A tryptophan near the C-terminus is the most distinctive residue of this site on a DUF4177 domain-containing protein from Chloroflexota. It sits on a tail beside a sheet of mixed hydrophobic and charged residues.

The target sequence: MARQELELAKDLINEKQYDKARMLLMKVKEDPTAQKWLEKLDELSPVKVEKATTDERSDGDSSAWQYAALEVKRAYGIQYKVNGESKQDWKDQPIYYALNQLGRDGWEMISMESINEFSVYILKRPGAAAVKKIDVWDQ

The starting minibinder: GPRAENRREAKRFIRETFPDHPELQLVARIFAEGVAALNPDGGLTEAQLERVRAFVEKLPRLAAQ

Predicted complex (target, then binder):
């Protein structure tokens, strides 16, 4: 149900990555524990709403996004892959370690999906699309 | 078998949903293949196929946020 999301959110909170934790808890906001933690997060890191001081509306809107997948599998330890490539140096590290490494390269987690021991984190960052490996997988 | 057919259907649905977006297609295929790998035969149950369809259908909205 919401256990993997709650475990991840707890790790993210311990790392003080409150924005990522909030996003994850919103996926399971029906869970009473998630509601309690969301209220606590509002105290620790309030959502900031702020208008720009200048009236500029169109700058930067043409930027493209890159997307990536971080796979996490809990079988004989914790195994990571990014876009299908194994990250052996990350084996058995906690998820916040992997997310921090990706964050240093500009990747932001936008969502995650879990089923049993397998999870995928969907990531994005600014930039033109770079991946063309889909045809290899069809063959 | 039917689980192998479900896996092939997931791949077709992903390709049809993202014909011009190779990165989102890759993300969707990674999820579908990872789910298939949970089963000893490497296929997808009907429930797993529906889970993959739901993920693929919501992925464009997540990416646009």
């Amino acid at each position: 149900m919401a256990r993997q999301e709650l475990e991840l959110a707890k790790d993210l909170i311990n790392e003080k990555q409150y924005d990522k934790a909030r996003m994850l808890l919103m996926k399971v906001k029906e869970d009473p524990t998630a509601q309690k933690w969301l209220e606590k997060l509002d105290e620790l890191s309030p959502v900031k709403v702020e208008k720009a001081t200048t009236d500029e509306r169109s700058d930067g809107d043409s930027s493209a996004w890159q997307y990536a997948a971080l796979e996490v599998k809990r079988a004989y330890g914790i195994q990571y892959k990014v876009n299908g490539e194994s990250k052996q140096d990350w084996k058995d590290q906690p998820i916040y370690y992997a997310l921090n490494q990706l964050g240093r390269d500009g990747w932001e987690m936008i969502s995650m999906e879990s089923i049993n021991e397998f999870s995928v984190y969907i990531l994005k960052r600014p930039g033109a699309a770079a991946v063309k490996k889909i045809d290899v997988w069809d063959q | 078998g039917p689980r192998a057919e479900n896996r092939r259907e997931a791949k077709r649905f992903i390709r049809e949903t993202f014909p011009d977006h190779p990165e989102l297609q890759l993300v969707a295929r990674i999820f579908a293949e990872g789910v298939a790998a949970l089963n000893p035969d490497g296929g997808l149950t009907e429930a797993q196929l529906e889970r993959v369809r739901a993920f693929v259908e919501k992925l464009p909205r997540l990416a646009a946020q």

The binder's second helix runs across the sheet, reaching the target's Tyr67 and that tryptophan, Trp137, while its third helix meets the target's Glu113 and Ile122. All structures and outcomes here are computational predictions, not measurements. Each variant edits the binder and is compared with the incumbent, the best design so far.

If Glu23→Gln + Phe31→Trp + Phe55→Leu + Leu59→Ala were made, predicted binding would be severely compromised. No reliable pose emerges. Binder Phe31 had rested against the target's Phe118 and Val120, and Phe55 and Leu59 against its Ile122. Enlarging one hydrophobic side chain while shrinking two may spoil the fit.

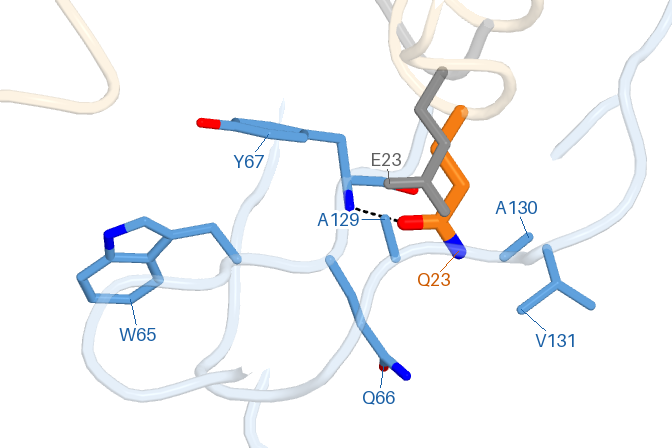
Glu23→Gln near target Gln66, Tyr67 and Val131, with the old side chain gray, the new one orange and target residues blue. Throughout, dashed lines are the polar contacts of just the one model drawn; a bond that most other predictions lack is treated as absent in the text.

Once Phe31→Met + Val35→Arg + Gln65→Phe is made, the modelled interaction is badly undermined. The binder docks differently. In helix 2, Met31 and Arg35 meet the target's Glu113, giving up hydrophobic contacts with its Ile115, Phe118 and Val120. The binder's terminal residue loses its backbone hydrogen bond to target Lys124.

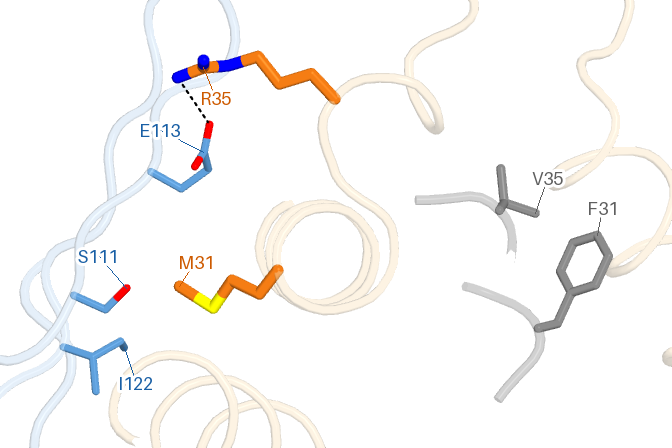
Phe31→Met + Val35→Arg near target Glu113 and Ile122, with the old binder laid onto the new pose.

Glu23→Gln + Arg29→Gln + Arg51→Tyr + Gln65→Met is expected to weaken binding. Binder Gln29 loses the salt bridge to target Asp138, and Tyr51 reduces the one with target Glu113 to a hydrogen bond. Gln23 lets go of the target's Ala129–Val131 loop, while Met65 keeps its backbone bond. Removing two cations facing acids is a plausible cost.

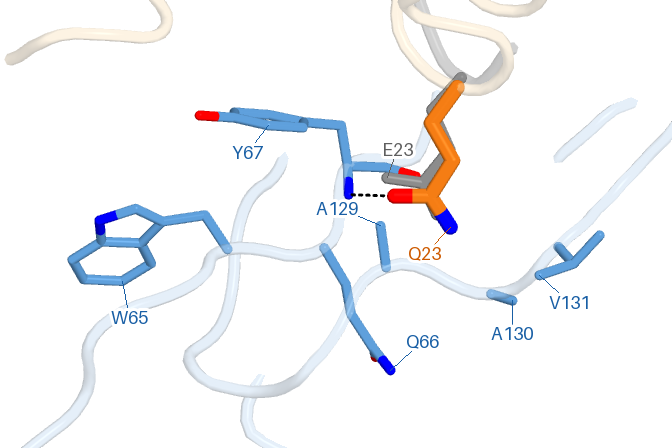
Glu23→Gln beside target Gln66, Tyr67 and Ala129–Val131.

With Arg29→Lys + Ala37→Glu in place, predicted binding is stronger than the incumbent's, and both edits carry forward. Both lie in helix 2. Lys29 gives up the bridge to target Asp138 but lies along Val136 and Trp137, hydrogen bonding to the Val136 backbone. Glu37 forms a salt bridge with target Lys73, where alanine had no lasting contact. Either edit could account for the gain.

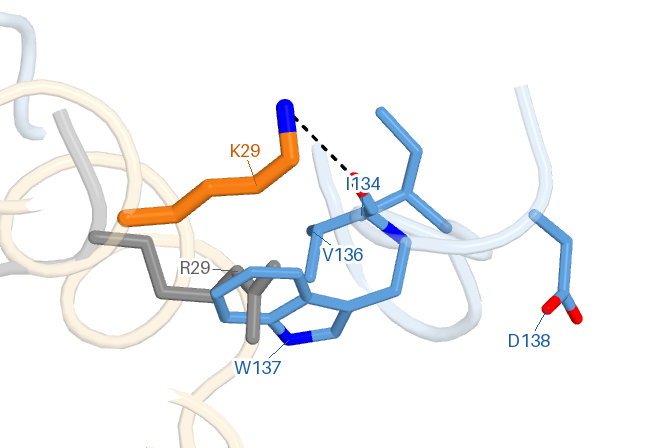
Arg29→Lys beside target Val136, Trp137 and Asp138.

When introduced into this binder, Lys11→Gln + Leu26→Phe + Leu38→Glu sharply impairs computed binding. The complex has no dependable pose. Lys11 had touched the target's Trp137, Leu26 its Asn83 and Val136, and Leu38 its Ile115 and Glu117. Phenylalanine may be too bulky, and the new glutamate may repel Glu117.

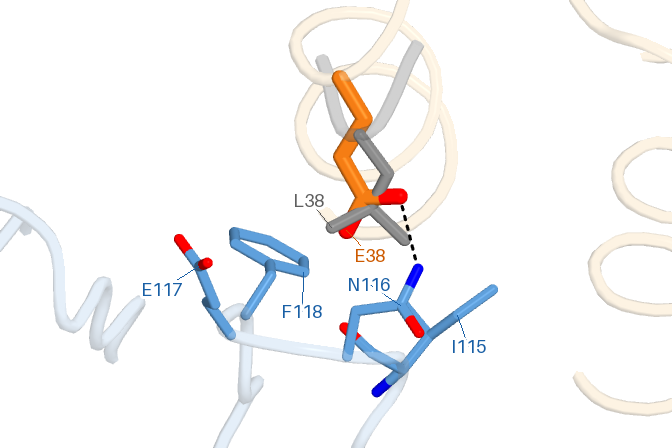
Leu38→Glu beside target Ile115 and Glu117.

In this binder, Glu37→Lys + Arg51→Leu + Phe55→Asp + Leu59→Ala greatly reduces predicted binding. The docking becomes uncertain. The edits remove the side chains that bridged to the target's Lys73 and Glu113 and two that covered its Ile122. Aspartate seems ill suited to a spot between an acid and a hydrophobic residue.

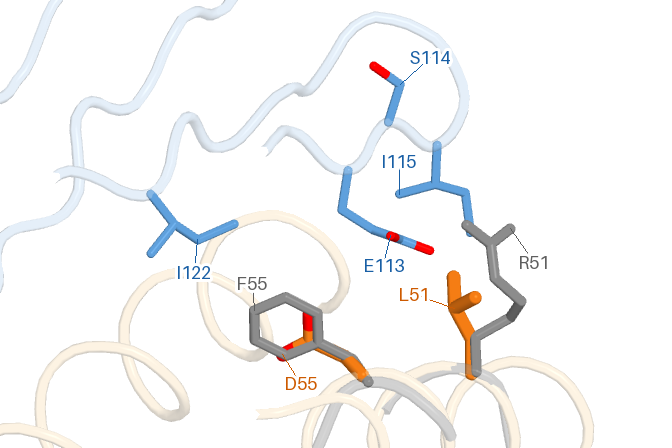
Arg51→Leu + Phe55→Asp near target Glu113 and Ile122, with the variant laid onto the earlier pose.

If Glu23→Gln + Gln25→Leu + Val27→Ile were made, predicted binding would improve, so this variant becomes the incumbent. Early in helix 2, Gln23 turns glancing contacts into packing with the target's Gln66 and Tyr67 and a hydrogen bond to the Tyr67 backbone. Ile27, one carbon larger, reaches beyond target Ala68 and Ala69 to Tyr67 and Ile122, probably filling spare room. Leu25 loses target Trp137 and only grazes Val136.

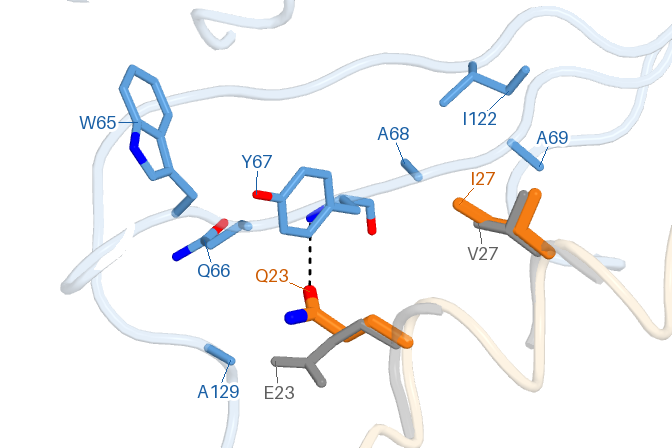
Glu23→Gln + Val27→Ile beside target Gln66, Tyr67, Ala69 and Ile122.

Once Ile14→Met + Leu38→Ile is made, the modelled interaction is undermined. Met14, in helix 1, loses isoleucine's contact with target Trp137. In the loop after helix 2, Ile38 keeps the target's Ile115 and Asn116 but misses Glu117. Even these conservative swaps appear to loosen both edges of the site.

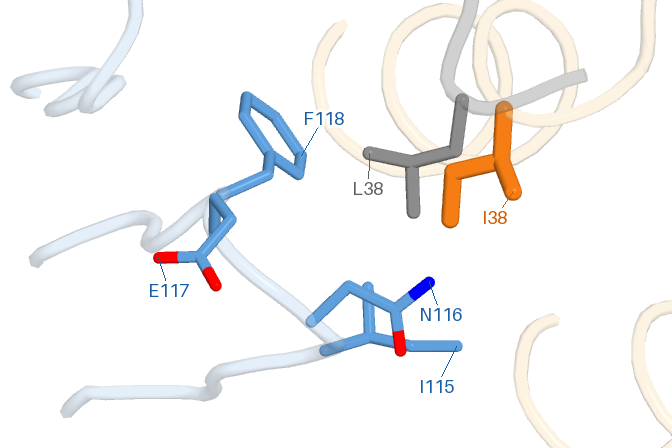
Leu38→Ile beside target Ile115, Asn116 and Glu117.

Gly34→Leu + Leu38→Arg + Ala63→Val is expected to weaken binding. Binder Leu34 reaches the target's Glu71, Phe118 and Val120, but Phe31 loses the latter two, as if displaced. Arg38 trades target Ile115 for a salt bridge with Glu117. Val63, late in helix 3, gains the target's Ile110 and a backbone hydrogen bond to Lys124, but loses the bond to Tyr67.

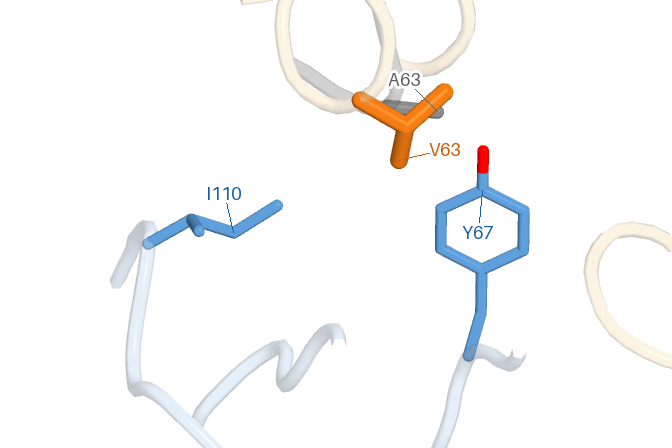
Ala63→Val beside target Tyr67 and Ile110.

With Ile27→Val + Lys29→Arg + Val35→Ile + Glu37→Ala in place, predicted binding is weaker than the incumbent's. All four helix 2 positions shed target contacts: Val27 loses Tyr67 and Ile122, Arg29 loses Val136, Ile35 loses Phe118, and Ala37 loses a faint touch on Lys73. Three are reversions, which supports the earlier gains without separating them.

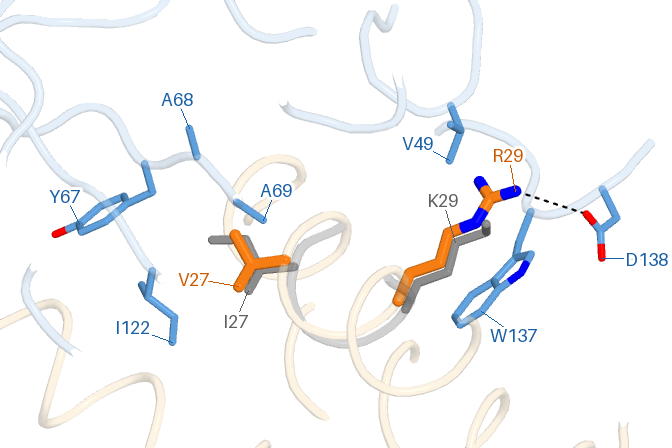
Ile27→Val + Lys29→Arg near target Tyr67, Ile122 and Trp137.

When introduced, Lys29→Glu + Leu38→Pro impairs computed binding. Binder Glu29 lets go of the target's Val136 and Trp137, perhaps repelled by the acidic tail. Pro38 merely brushes target Asn116, where leucine spanned Ile115 to Glu117.

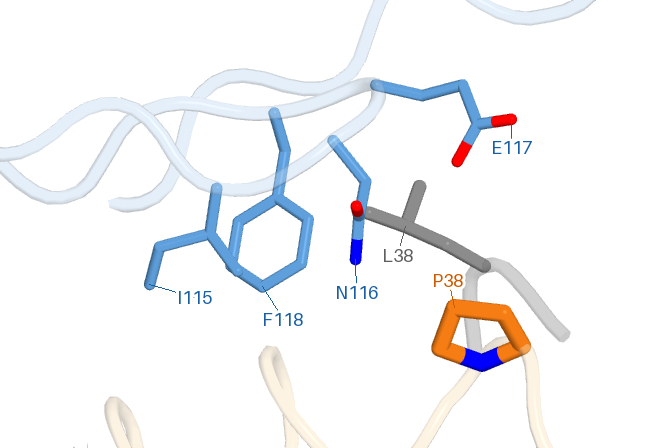
Leu38→Pro beside target Ile115, Asn116 and Glu117.

In this binder, His21→Gln + Gln23→Glu + Gln65→Gly greatly reduces predicted binding. Gln21, in the loop before helix 2, loses target Tyr67, as does the unedited Ile27. Glu23 still touches that tyrosine but no longer bonds to its backbone. Gly65 drops hydrogen bonds to the target's Ile110 and Lys124. The thinner grip around Tyr67 may explain much of the loss.

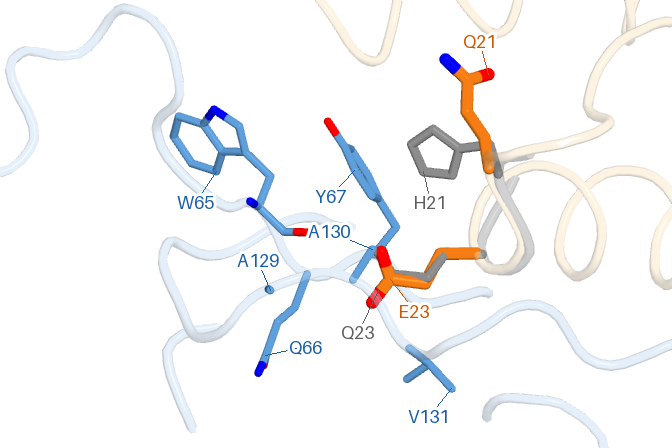
Gln23→Glu + His21→Gln beside target Gln66 and Tyr67.

If Leu38→Arg + Glu57→Tyr + Ala63→Pro + Ala64→Arg were made, predicted binding would be severely compromised. The pose shifts. Binder Arg38 pairs with target Glu117, while positions 57 and 64 stay out of contact. Pro63 loses both packing and the backbone bond with target Tyr67; proline has no amide hydrogen and may distort the end of helix 3.

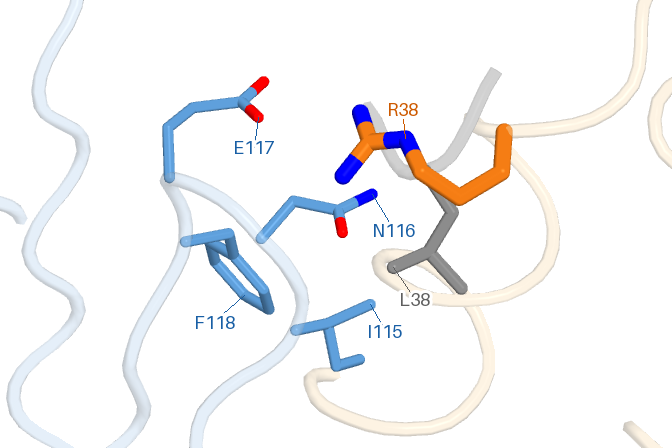
Leu38→Arg beside target Ile115 and Glu117.

Once Gln23→Met + Lys58→Tyr + Ala63→Leu is made, the modelled interaction is badly undermined. No trustworthy pose remains. Methionine lacks the amide of Gln23, which bonded to the target's Tyr67 backbone, and tyrosine cannot replace the Lys58 salt bridge with target Glu113. Leu63 may also crowd Tyr67.

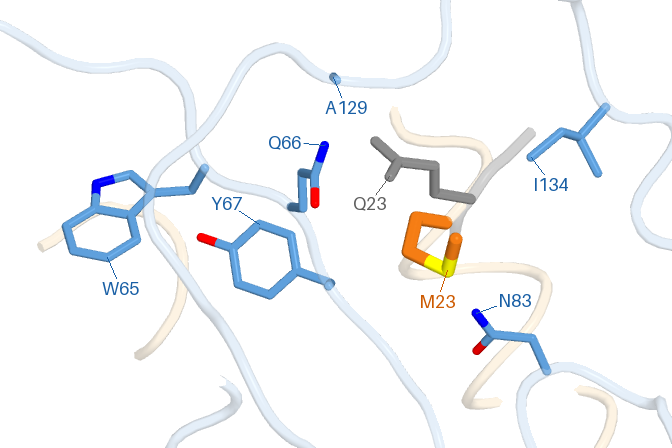
Gln23→Met beside target Gln66 and Tyr67.

Gln48→Met + Phe55→Met + Lys58→Phe + Ala63→Asp is expected to weaken binding drastically. These helix 3 edits leave the binder's placement unresolved. Gln48 only skimmed target Ile115, so likelier causes are losing the ring over the target's Ile122, removing a cation at Glu113, or putting an acid against Tyr67.

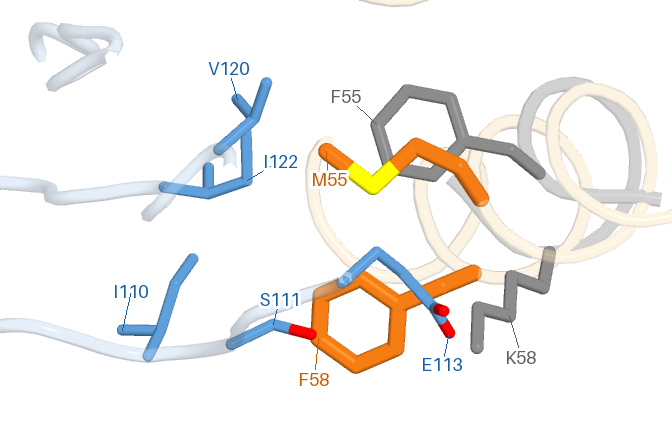
Phe55→Met + Lys58→Phe near target Glu113 and Ile122.

With Glu33→Ala + Gly34→Arg + Leu38→Arg + Pro60→Leu in place, predicted binding is stronger than the incumbent's, and all four edits are kept. The pose shifts. Binder Arg34 bridges to target Glu71 and rests against Phe118, despite nearby Lys81, while Arg38 pairs with Glu117. Ala33 replaces a hydrogen bond to target Trp137 with packing, and the binder's Arg7 and Ala10 now meet that ring as Ile14 and Lys29 leave it. Position 60 has no lasting contact before or after. Arg38 also appears in two weaker variants, so it does not suffice by itself.

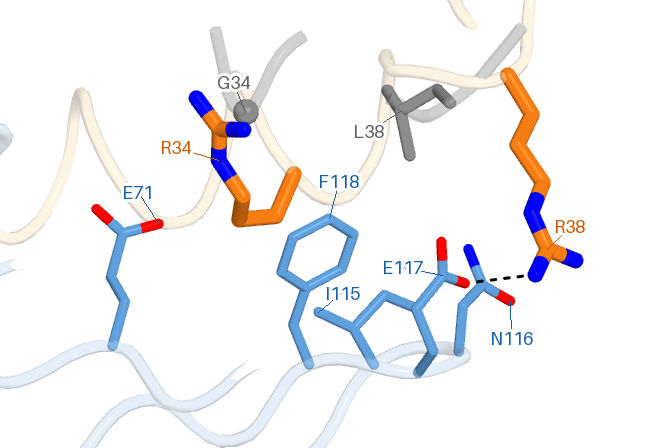
Leu38→Arg + Gly34→Arg beside target Glu71, Glu117 and Phe118.

This variant is the best overall, with a confidently modelled interface and predicted binding far better than the start's. It carries Glu23→Gln + Gln25→Leu + Val27→Ile + Arg29→Lys + Glu33→Ala + Gly34→Arg + Ala37→Glu + Leu38→Arg + Pro60→Leu.

Its sequence: GPRAENRREAKRFIRETFPDHPQLLLIAKIFAARVAERNPDGGLTEAQLERVRAFVEKLLRLAAQ

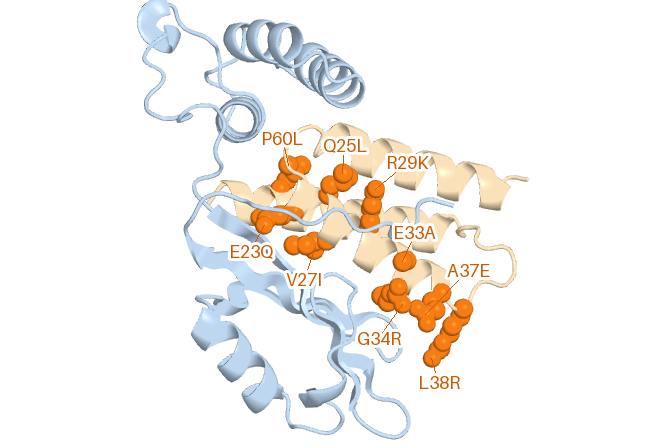
The whole final complex, with the target pale blue, the binder pale orange and side chains that differ from the start as orange spheres.

The predictions favor a hydrophobic center flanked by positive charge, although every edit was tried in company, so single preferences remain inferences. On the sheet, they favor binder Ile27, Phe55 and Leu59 over the target's Ile122, and Phe31 and Val35 against its Ile115. Target Tyr67 is best served by binder His21, an amide at 23 and a small residue at 63. The target's acids suit cations: Arg51 and Lys58 for Glu113, Arg34 for Glu71, and Arg38 for Glu117. Along the tail, the favored arrangement has binder Leu26 and Lys29 against Val136, with alanines at 10, 32, 33 and 36 and the long side chains of Arg7 and Lys11 around Trp137.

The predictions disfavor variants that put acids at binder positions 29, 38 or 55, remove the cations facing target Glu113, replace either interface phenylalanine, or enlarge Ala63.